# Mutating a minibinder against a YbaK domain

This site on a YbaK/aminoacyl-tRNA synthetase-associated domain-containing protein poses a mixed chemical problem. Nonpolar side chains lie among lysines, arginines, acids and exposed backbone, so a binder has to cover greasy surface without stranding the polar groups beside it.

The target sequence: MKDTAITAYLRDQKIDYTVLEHDTDAFTSESAATVRNVPLAEMIKSMVFLDDHRDVVVALVPAEQKVDLRALKDTANISSLKFADEVTIEDELGYTIGAIPPFFPKNDPPIYVDTAILQNDTVNFSSGRPDAGIEVSVSDFRKILSAFTTETASIGTAGE

The starting 87-residue minibinder: RRRRRGRRGDRRREELRRLLNRLQYVLFQLEKMLDVFAANDDDEFEELFDDDDDGSEAAEFFRRNQNPEQMYQYLQRIIDAIEAYLQ

Predicted complex (target, then binder):
């Protein structure tokens, strides 16, 4: 697989990771878990919002959970959130829908990480391409997050 | 004058790829809304939309639809079928 910004970063930081390539593009967490043959519980979902100043805010929750907007606003100390549209995500972060990774080596927006993500042994997330996922240990994921503008908080909730 | 037997097939496959892209976009939008709707009150959900009318209409849609996740699953199955045909 040719490097993406994500795989290049992981290699440069000497982080052990596994690339899970698949022939079919996967644009949702459920389809990604299926084609990669990975439990849905290990999948991370990157949600992109805009704050009061229309600056990007990223929330990471387990694929099985929903975003608690009040908790996110309280954690981030912001008064309102908007959905970021496809054009904004591409222009500000460089990714298309369905392929948004959980960290951004070239941009470093504020990232809010749900505590449940860190309770797994491994996590699976987008490589930045819709045809490949990346799997790392949670121990290494903590190391990755420590290099970026991140904060851990209880921002996810059960989506049932 | 090789109006090839595959020309009609090529156009059909191209049309299906465009449809696939549209469906994936719709599925992404639906997933995005499903990821917030059930965990938040209507006012906070509606605030996420730049146009207040769009947010209010979306909230009403999800309140009336007792199985929006079933709609998501139906769309995913259609996408899967198209992808299988295109292989």
């Amino acid at each position: 697989m040719k490097d993406t910004a994500i795989t290049a970063y992981l290699r440069d930081q000497k982080i052990d990771y596994t690339v899970l390539e698949h022939d079919t593009d996967a644009f949702t967490s459920e389809s990604a878990a299926t084609v990669r043959n990975v439990p849905l519980a290990e999948m991370i979902k990157s949600m992109v919002f805009l704050d009061d100043h229309r600056d990007v805010v990223v929330a990471l929750v387990p694929a099985e959970q929903k975003v608690d907007l009040r908790a996110l606003k309280d954690t981030a100390n912001i008064s309102s959130l908007k959905f970021a549209d496809e054009v904004t995500i591409e222009d500000e972060l460089g990714y298309t829908i369905g392929a948004i990774p959980p960290f951004f080596p070239k941009n470093d927006p504020p990232i809010y990480v749900d505590t449940a993500i860190l309770q797994n042994d491994t996590v699976n997330f987008s490589s930045g391409r819709p045809d490949a996922g990346i799997e790392v240990s949670v121990s290494d994921f903590r190391k990755i997050l420590s290099a970026f503008t991140t904060e851990t908080a209880s921002i996810g909730t059960a989506g049932e | 004058r090789r109006r090839r037997r595959g020309r009609r097939g090529d156009r059909r496959r191209e049309e299906l790829r465009r449809l696939l892209n549209r469906l994936q976009y719709v599925l992404f939008q639906l997933e995005k809304m499903l990821d917030v709707f059930a965990a938040n009150d209507d006012d906070e959900f509606e605030e996420l939309f730049d146009d207040d009318d769009d947010g209010s209409e979306a909230a009403e849609f999800f309140r009336r639809n007792q199985n929006p996740e079933q709609m998501y699953q139906y769309l995913q199955r259609i996408i899967d079928a198209i992808e299988a045909y295109l292989q």

All structures and changes in binding described here are predictions, not measurements. Each step mutates the parent, meaning the best design so far, and mutations always belong to the binder.

At the outset, the binder's first helix runs past target F27, I97, K45 and M47. The following loop and second helix meet target L69, R70, K73 and F83, while the fourth helix reaches target T24 and T28.

## Step 1: K32->Q/F37->A

In terms of predicted binding, K32->Q/F37->A is a step backward from the parent. Residue 32 trades target F83 for M47, and nearby binder D35 loses its packing against target K45 and M47 and its backbone hydrogen bond to V67. That disturbance may be the cost. Residue 37 has no persistent target contact in either form, though it could matter to the fold.

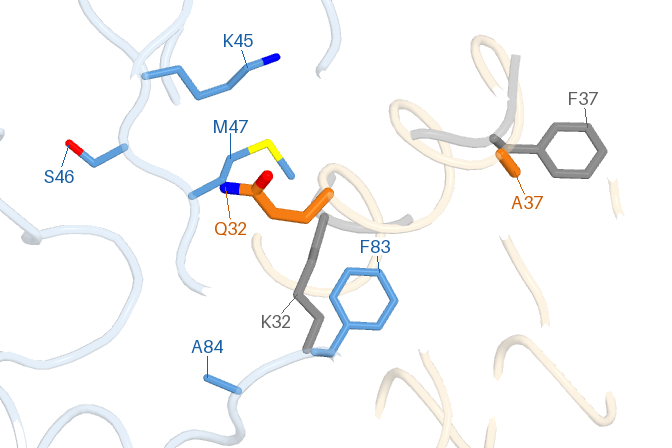
K32->Q/F37->A near target K45, M47 and F83, with old side chains gray, new ones orange and target residues blue. Only one of the repeated predictions is pictured each time, with dashes for its possible hydrogen bonds; the text goes by what most predictions agree on, which may be fewer bonds.

## Step 2: E44->R/E69->G

Predicted binding by the E44->R/E69->G variant trails the parent's by a wide margin, and no reliable pose emerges. Binder E44 forms salt bridges with target R70 and K73 in the parent, so arginine would plausibly be repelled. Binder E69 lies off the interface, but glycine could loosen its helix.

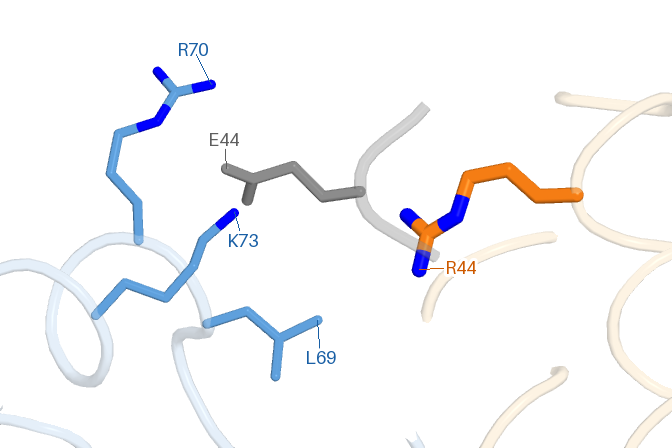
E44->R laid onto the parent's pose, beside target L69, R70 and K73.

## Step 3: K32->N/Q73->R

Following K32->N/Q73->R, the binder is predicted to bind more strongly, and this variant becomes the parent. N32 reaches target M47 while keeping F83, which the earlier glutamine gave up, and binder F28 picks up target I89. A short, neutral amide may fit this spot better than lysine. Binder R73 makes no lasting contact, but its share of the gain cannot be separated.

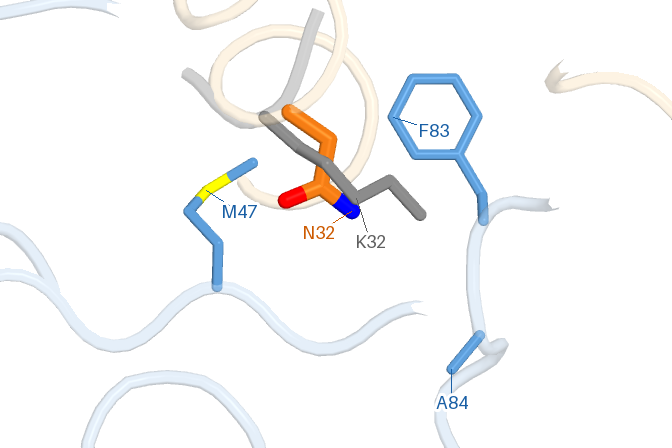
K32->N beside target M47, F83 and A84.

## Step 4: E31->T/D35->S/A39->G

For predicted binding, E31->T/D35->S/A39->G is a setback. S35 keeps the packing and backbone bond of D35, but offers target K45 a neutral hydrogen bond in place of a salt bridge. G39 gives up target K66, and residue 31 is peripheral before and after. Removing two acids near a lysine probably hurts, as may glycine in a helix.

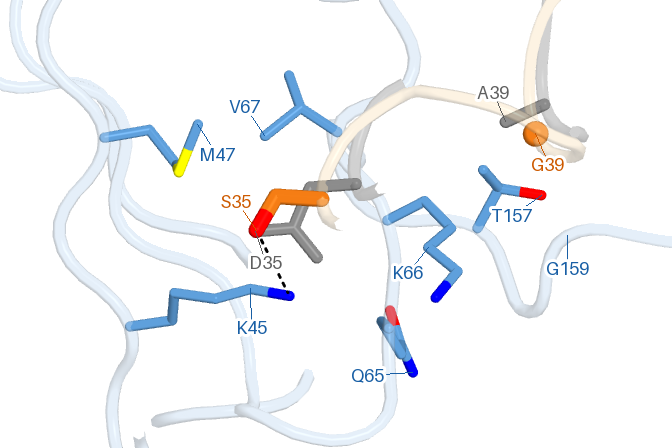
D35->S and A39->G with target K45, M47, K66 and V67.

## Step 5: F28->Y/Q76->E

Modelled binding by the F28->Y/Q76->E variant resembles that of the parent, which stays. Tyrosine lies against target I89 and I97 just as phenylalanine does, and residue 76 only grazes target T28 either way. A new salt bridge from binder R73 to target E30 brings no net benefit.

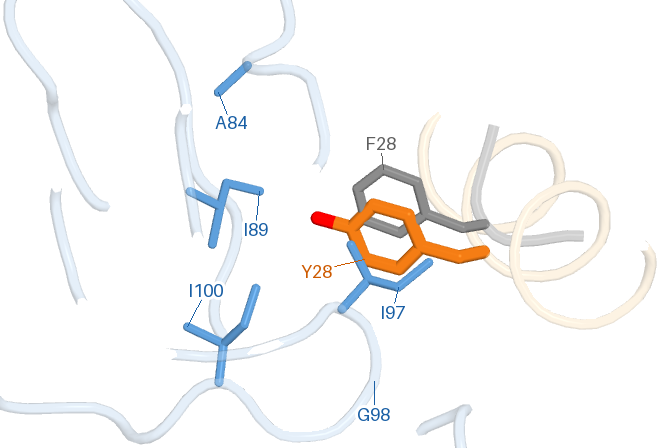
F28->Y among target A84, I89 and I97.

## Step 6: Q24->R/Y25->V/E83->Q

Following Q24->R/Y25->V/E83->Q, the binder is expected to bind more tightly, and all three mutations carry forward. R24 still rests on target F27, and now hydrogen-bonds to T96 and the backbone of I97, as suits a long side chain tipped with donors. V25 keeps target E86 but releases I97. Binder Q83, now uncharged, settles against target F27. The arginine's bonds are an attractive explanation, though no variant isolates them.

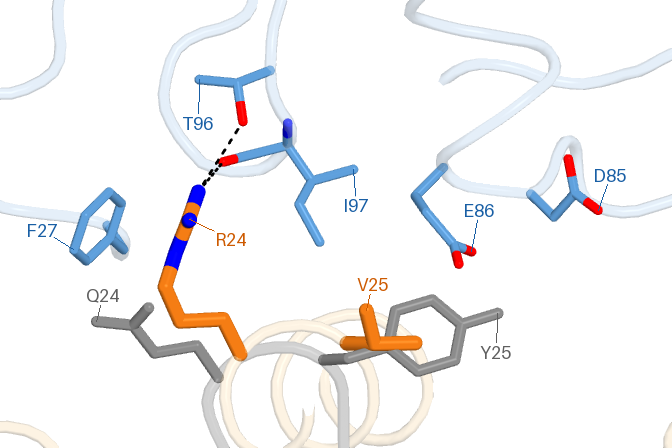
Q24->R and Y25->V near target F27, E86, T96 and I97.

## Step 7: D35->I/L48->Y/Q83->F

In computed binding, D35->I/L48->Y/Q83->F is a step down from the new parent. Isoleucine leaves target K45, M47 and V67 for K66, L69 and F83, sacrificing the salt bridge and backbone bond. Y48 keeps its backbone bond to target F83 but loses leucine's packing with target F49 and K82. The binder's new F83 moves from target F27 to T24 and D25. Added hydrophobic bulk seems a poor substitute for the original fit.

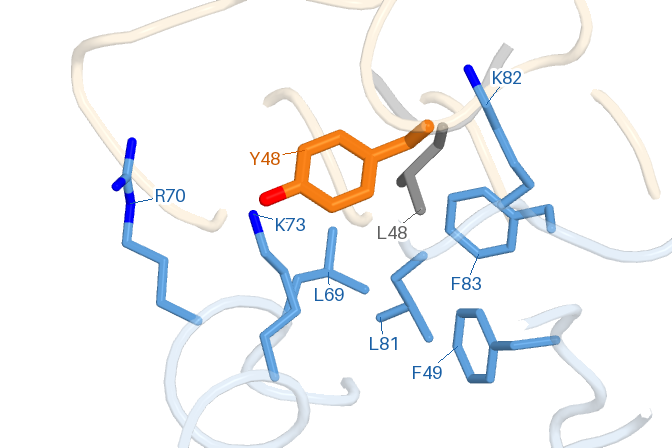
L48->Y among target F49, L69, K73, L81 and F83.

## Step 8: R24->E/E44->A

Predicted binding by the R24->E/E44->A variant falls far behind the parent's, and the pose shifts. E24 still touches target F27 but cannot donate the hydrogen bonds to T96 and I97, while A44 cannot pair with target K73. Binder F28 also slips off target I89. Polar anchors at both ends of the interface vanish together, which may explain the movement.

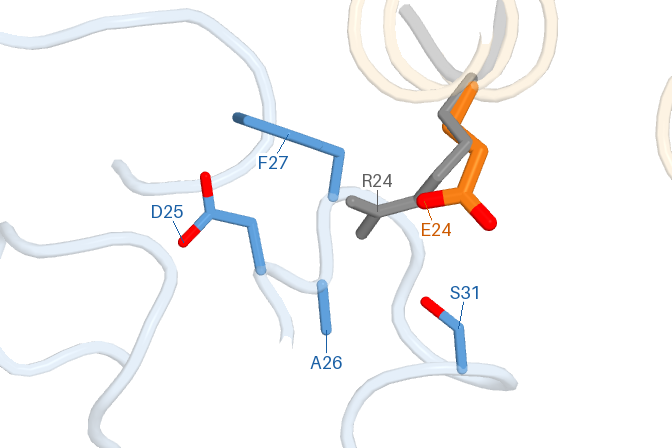
R24->E near target D25, F27 and S31, with the old binder laid onto the new pose.

## Step 9: R24->P/Q87->E

Following R24->P/Q87->E, the binder is predicted to bind more weakly. Proline retains target F27 but loses the bonds to T96 and I97, and may strain the helix. Residue 87 only skims target D23 and T24 in either form. Contact with F27 alone therefore appears to be only part of what arginine supplies.

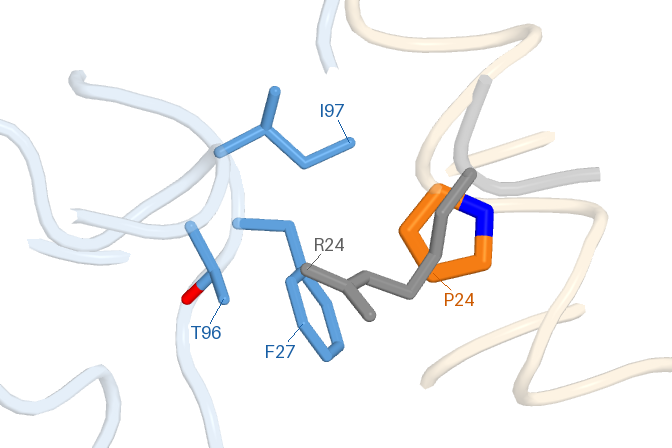
R24->P beside target F27, T96 and I97.

## Step 10: E44->F/Q83->S

In terms of modelled binding, E44->F/Q83->S is a long way down from the parent. F44 exchanges the salt bridge with target K73 for contact with L69, and S83 hardly reaches target F27. Binder N40 also loses its bond to the target V67 backbone. Arginine, alanine and phenylalanine at 44 all accompany large predicted losses, suggesting that the acid matters, although each comes with another mutation.

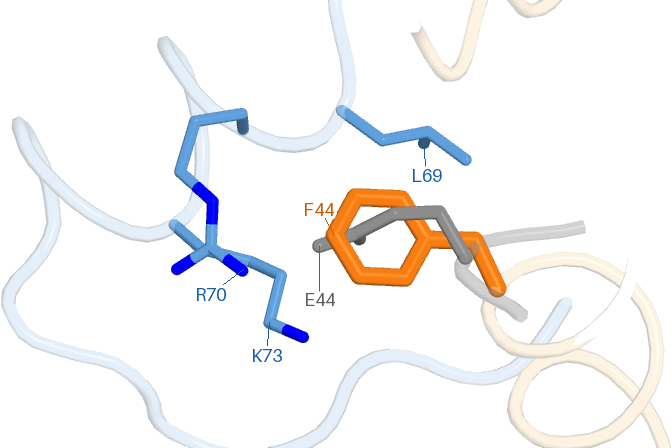
E44->F near target L69, R70 and K73.

## Step 11: E31->L/L48->Q

Computed binding by the E31->L/L48->Q variant lags well behind the parent's. L31 lies against target T28, giving up the salt bridge that E31 makes to K45 in this parent. Q48 hydrogen-bonds to the target backbone at L81 and F83 but no longer reaches target F49 or L69. Those bonds probably cannot repay the loss of leucine from a nonpolar pocket.

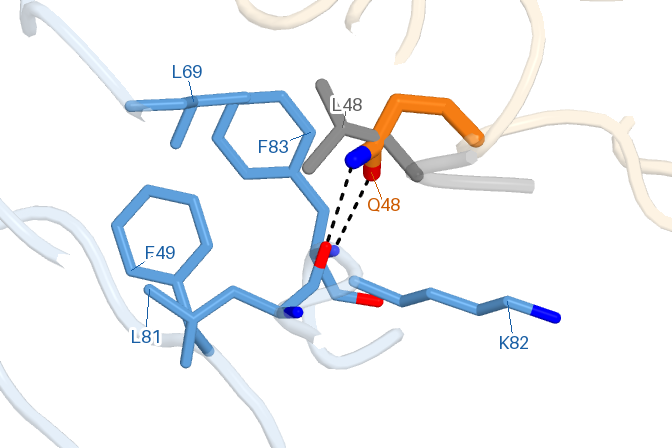
L48->Q with target F49, L69, L81, K82 and F83.

## Step 12: L27->K/D35->E/L48->K

Following L27->K/D35->E/L48->K, the binder is predicted to bind much more weakly, and its placement is too uncertain to read contacts from. Lysines replace leucines that touch target T28 and the pocket around target F83 in the parent. Burying that charge would be costly, so little can be concluded about the longer acid at 35.

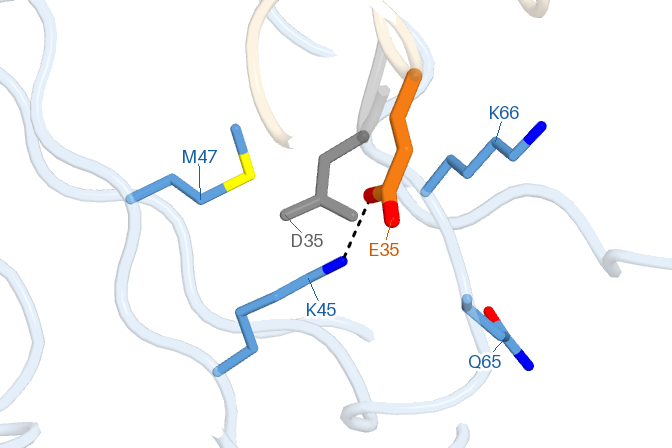
D35->E near target K45, M47, Q65 and K66.

## Step 13: F28->Y/A39->P

For predicted binding, F28->Y/A39->P is a loss against the parent. Y28 keeps target I89 and I97, but P39 leaves target K66, and binder N40 loses its bonds to the backbone of target V67 and L69. Since tyrosine appeared tolerable in step 5, the likelier cause is proline distorting the helix end and the loop beyond.

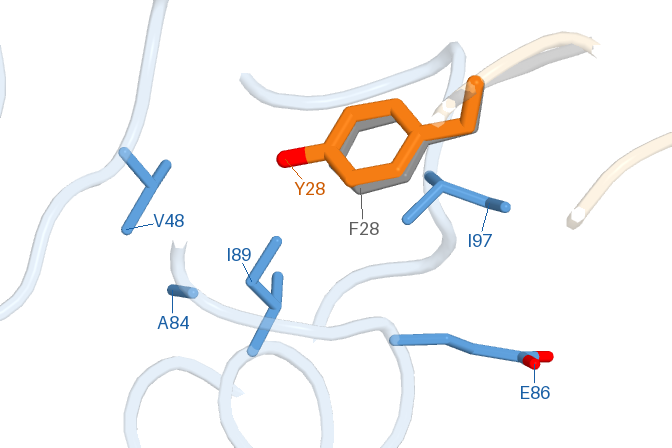
F28->Y near target A84, E86, I89 and I97.

## Step 14: L34->Y/L48->K

Modelled binding by the L34->Y/L48->K variant falls far short of the parent's. Residue 34 goes from brushing target K66 to bonding with it through the backbone. K48, however, abandons leucine's pocket and only grazes target K82, while binder E47 loses target K73, S80 and K82. Binder F45 moves onto target L69 and F83, apparently without making up the difference.

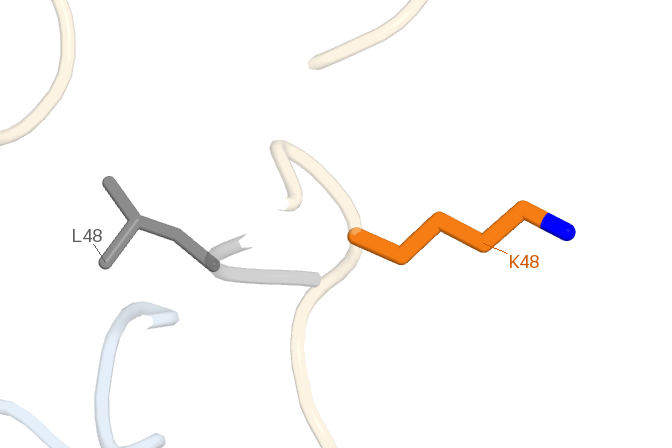
L48->K, with the old binder laid onto the new pose and no target residue close enough to draw.

## Step 15: F28->Y/M33->Y

Following F28->Y/M33->Y, the binder is expected to hold the target less tightly. Y28 keeps its isoleucine partners and adds a hydrogen bond to the backbone of target A84. Y33 loses methionine's contact with target F83, which makes it the stronger suspect: a rigid ring may not follow the path of a flexible chain.

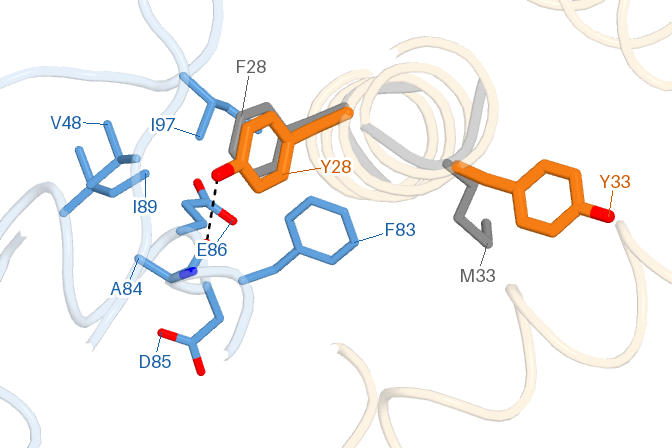
F28->Y/M33->Y near target F83, A84, I89 and I97.

## Step 16: F28->E/D35->F/Q83->V

In computed binding, F28->E/D35->F/Q83->V is a retreat from the parent. Acid and ring effectively swap places. E28 pairs with target K45 but loses I89, while F35 spreads toward target V61, A63 and Q65 without a salt bridge. V83 leaves target F27, and binder R24 loses its bond to target I97. Keeping the same chemical groups seems insufficient when their positions change.

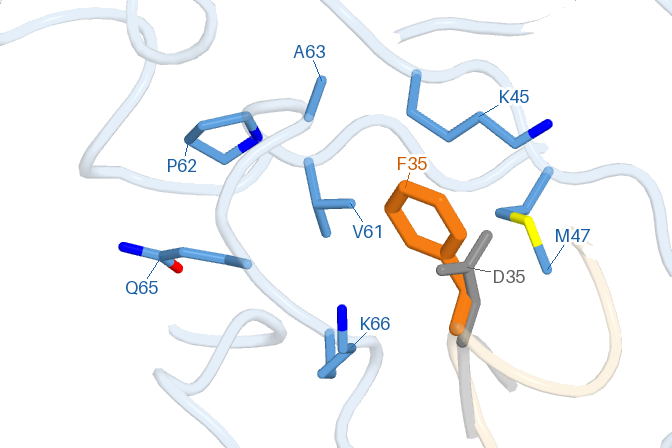
D35->F among target K45, M47, V61, A63 and Q65.

## Step 17: F28->L/N32->A/E47->K

Predicted binding by the F28->L/N32->A/E47->K variant is far poorer than the parent's. L28 keeps target I97 but leaves I89 for F27, T28 and G98, and A32 scarcely reaches target F83. K47 retains the backbone bond to target K82 but loses S80 and the salt bridge with K73. Charge reversal beside that lysine is a plausible contributor, along with the altered packing.

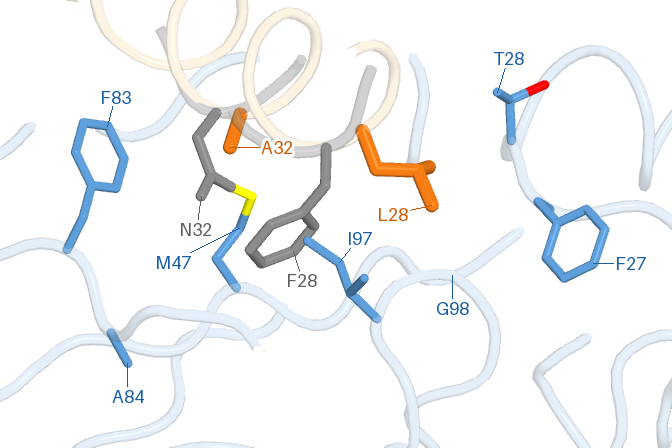
F28->L and N32->A near target F27, M47, F83 and I97.

## Step 18: D35->H/N40->L/Q87->N

Following D35->H/N40->L/Q87->N, the binder is predicted to bind far more weakly. H35 preserves the packing and adds a bond to the target A63 backbone, but lacks the salt bridge with K45. L40 loses the target altogether, having no amide to bond to the backbone of V67 and L69. N87 drops only a marginal contact, so the first two mutations probably matter most.

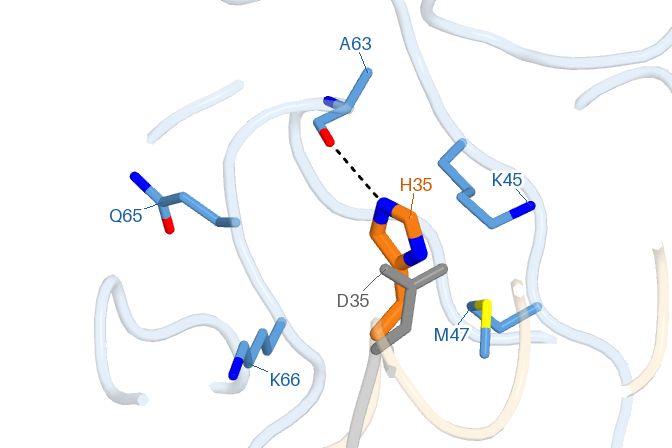
D35->H near target K45, M47, A63 and K66.

## What this target wants

The best design comes from step 6 and carries Q24->R/Y25->V/K32->N/Q73->R/E83->Q. Its predicted binding is far better than the starting design's, and its interface is modelled with confidence.

The final sequence: RRRRRGRRGDRRREELRRLLNRLRVVLFQLENMLDVFAANDDDEFEELFDDDDDGSEAAEFFRRNQNPEQMYRYLQRIIDAIQAYLQ

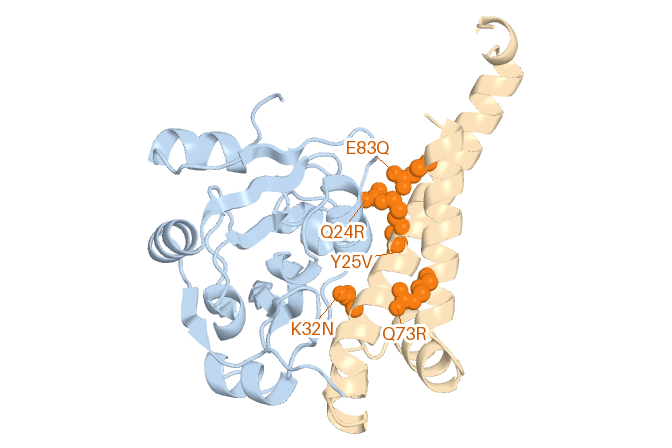
The final complex, with the target pale blue, the binder pale orange and side chains that differ from the start as orange spheres.

Because mutations arrive in groups, the preference at any one position is an inference. The predictions favor a nonpolar center, with binder L48 among target F49, L69, L81 and F83, and binder M33 and V36 helping to cover F83. Position 28 suits an aromatic ring against target I89 and I97, with tyrosine apparently tolerated.

Around that center, they favor acids facing lysines: binder E31 and D35 for target K45, and binder E44 and E47 for target K73. They also favor donors that reach the target's backbone, namely R24 for I97 and N40 for V67 and L69, along with neutral amides at binder positions 32 and 83, beside target F83 and F27 respectively.

The changes to avoid, on these predictions, are polar or charged side chains at 48, loss or reversal of those acids, and proline or glycine at 39. Extra bulk or a new hydrogen bond does not appear to compensate for displacing an existing anchor.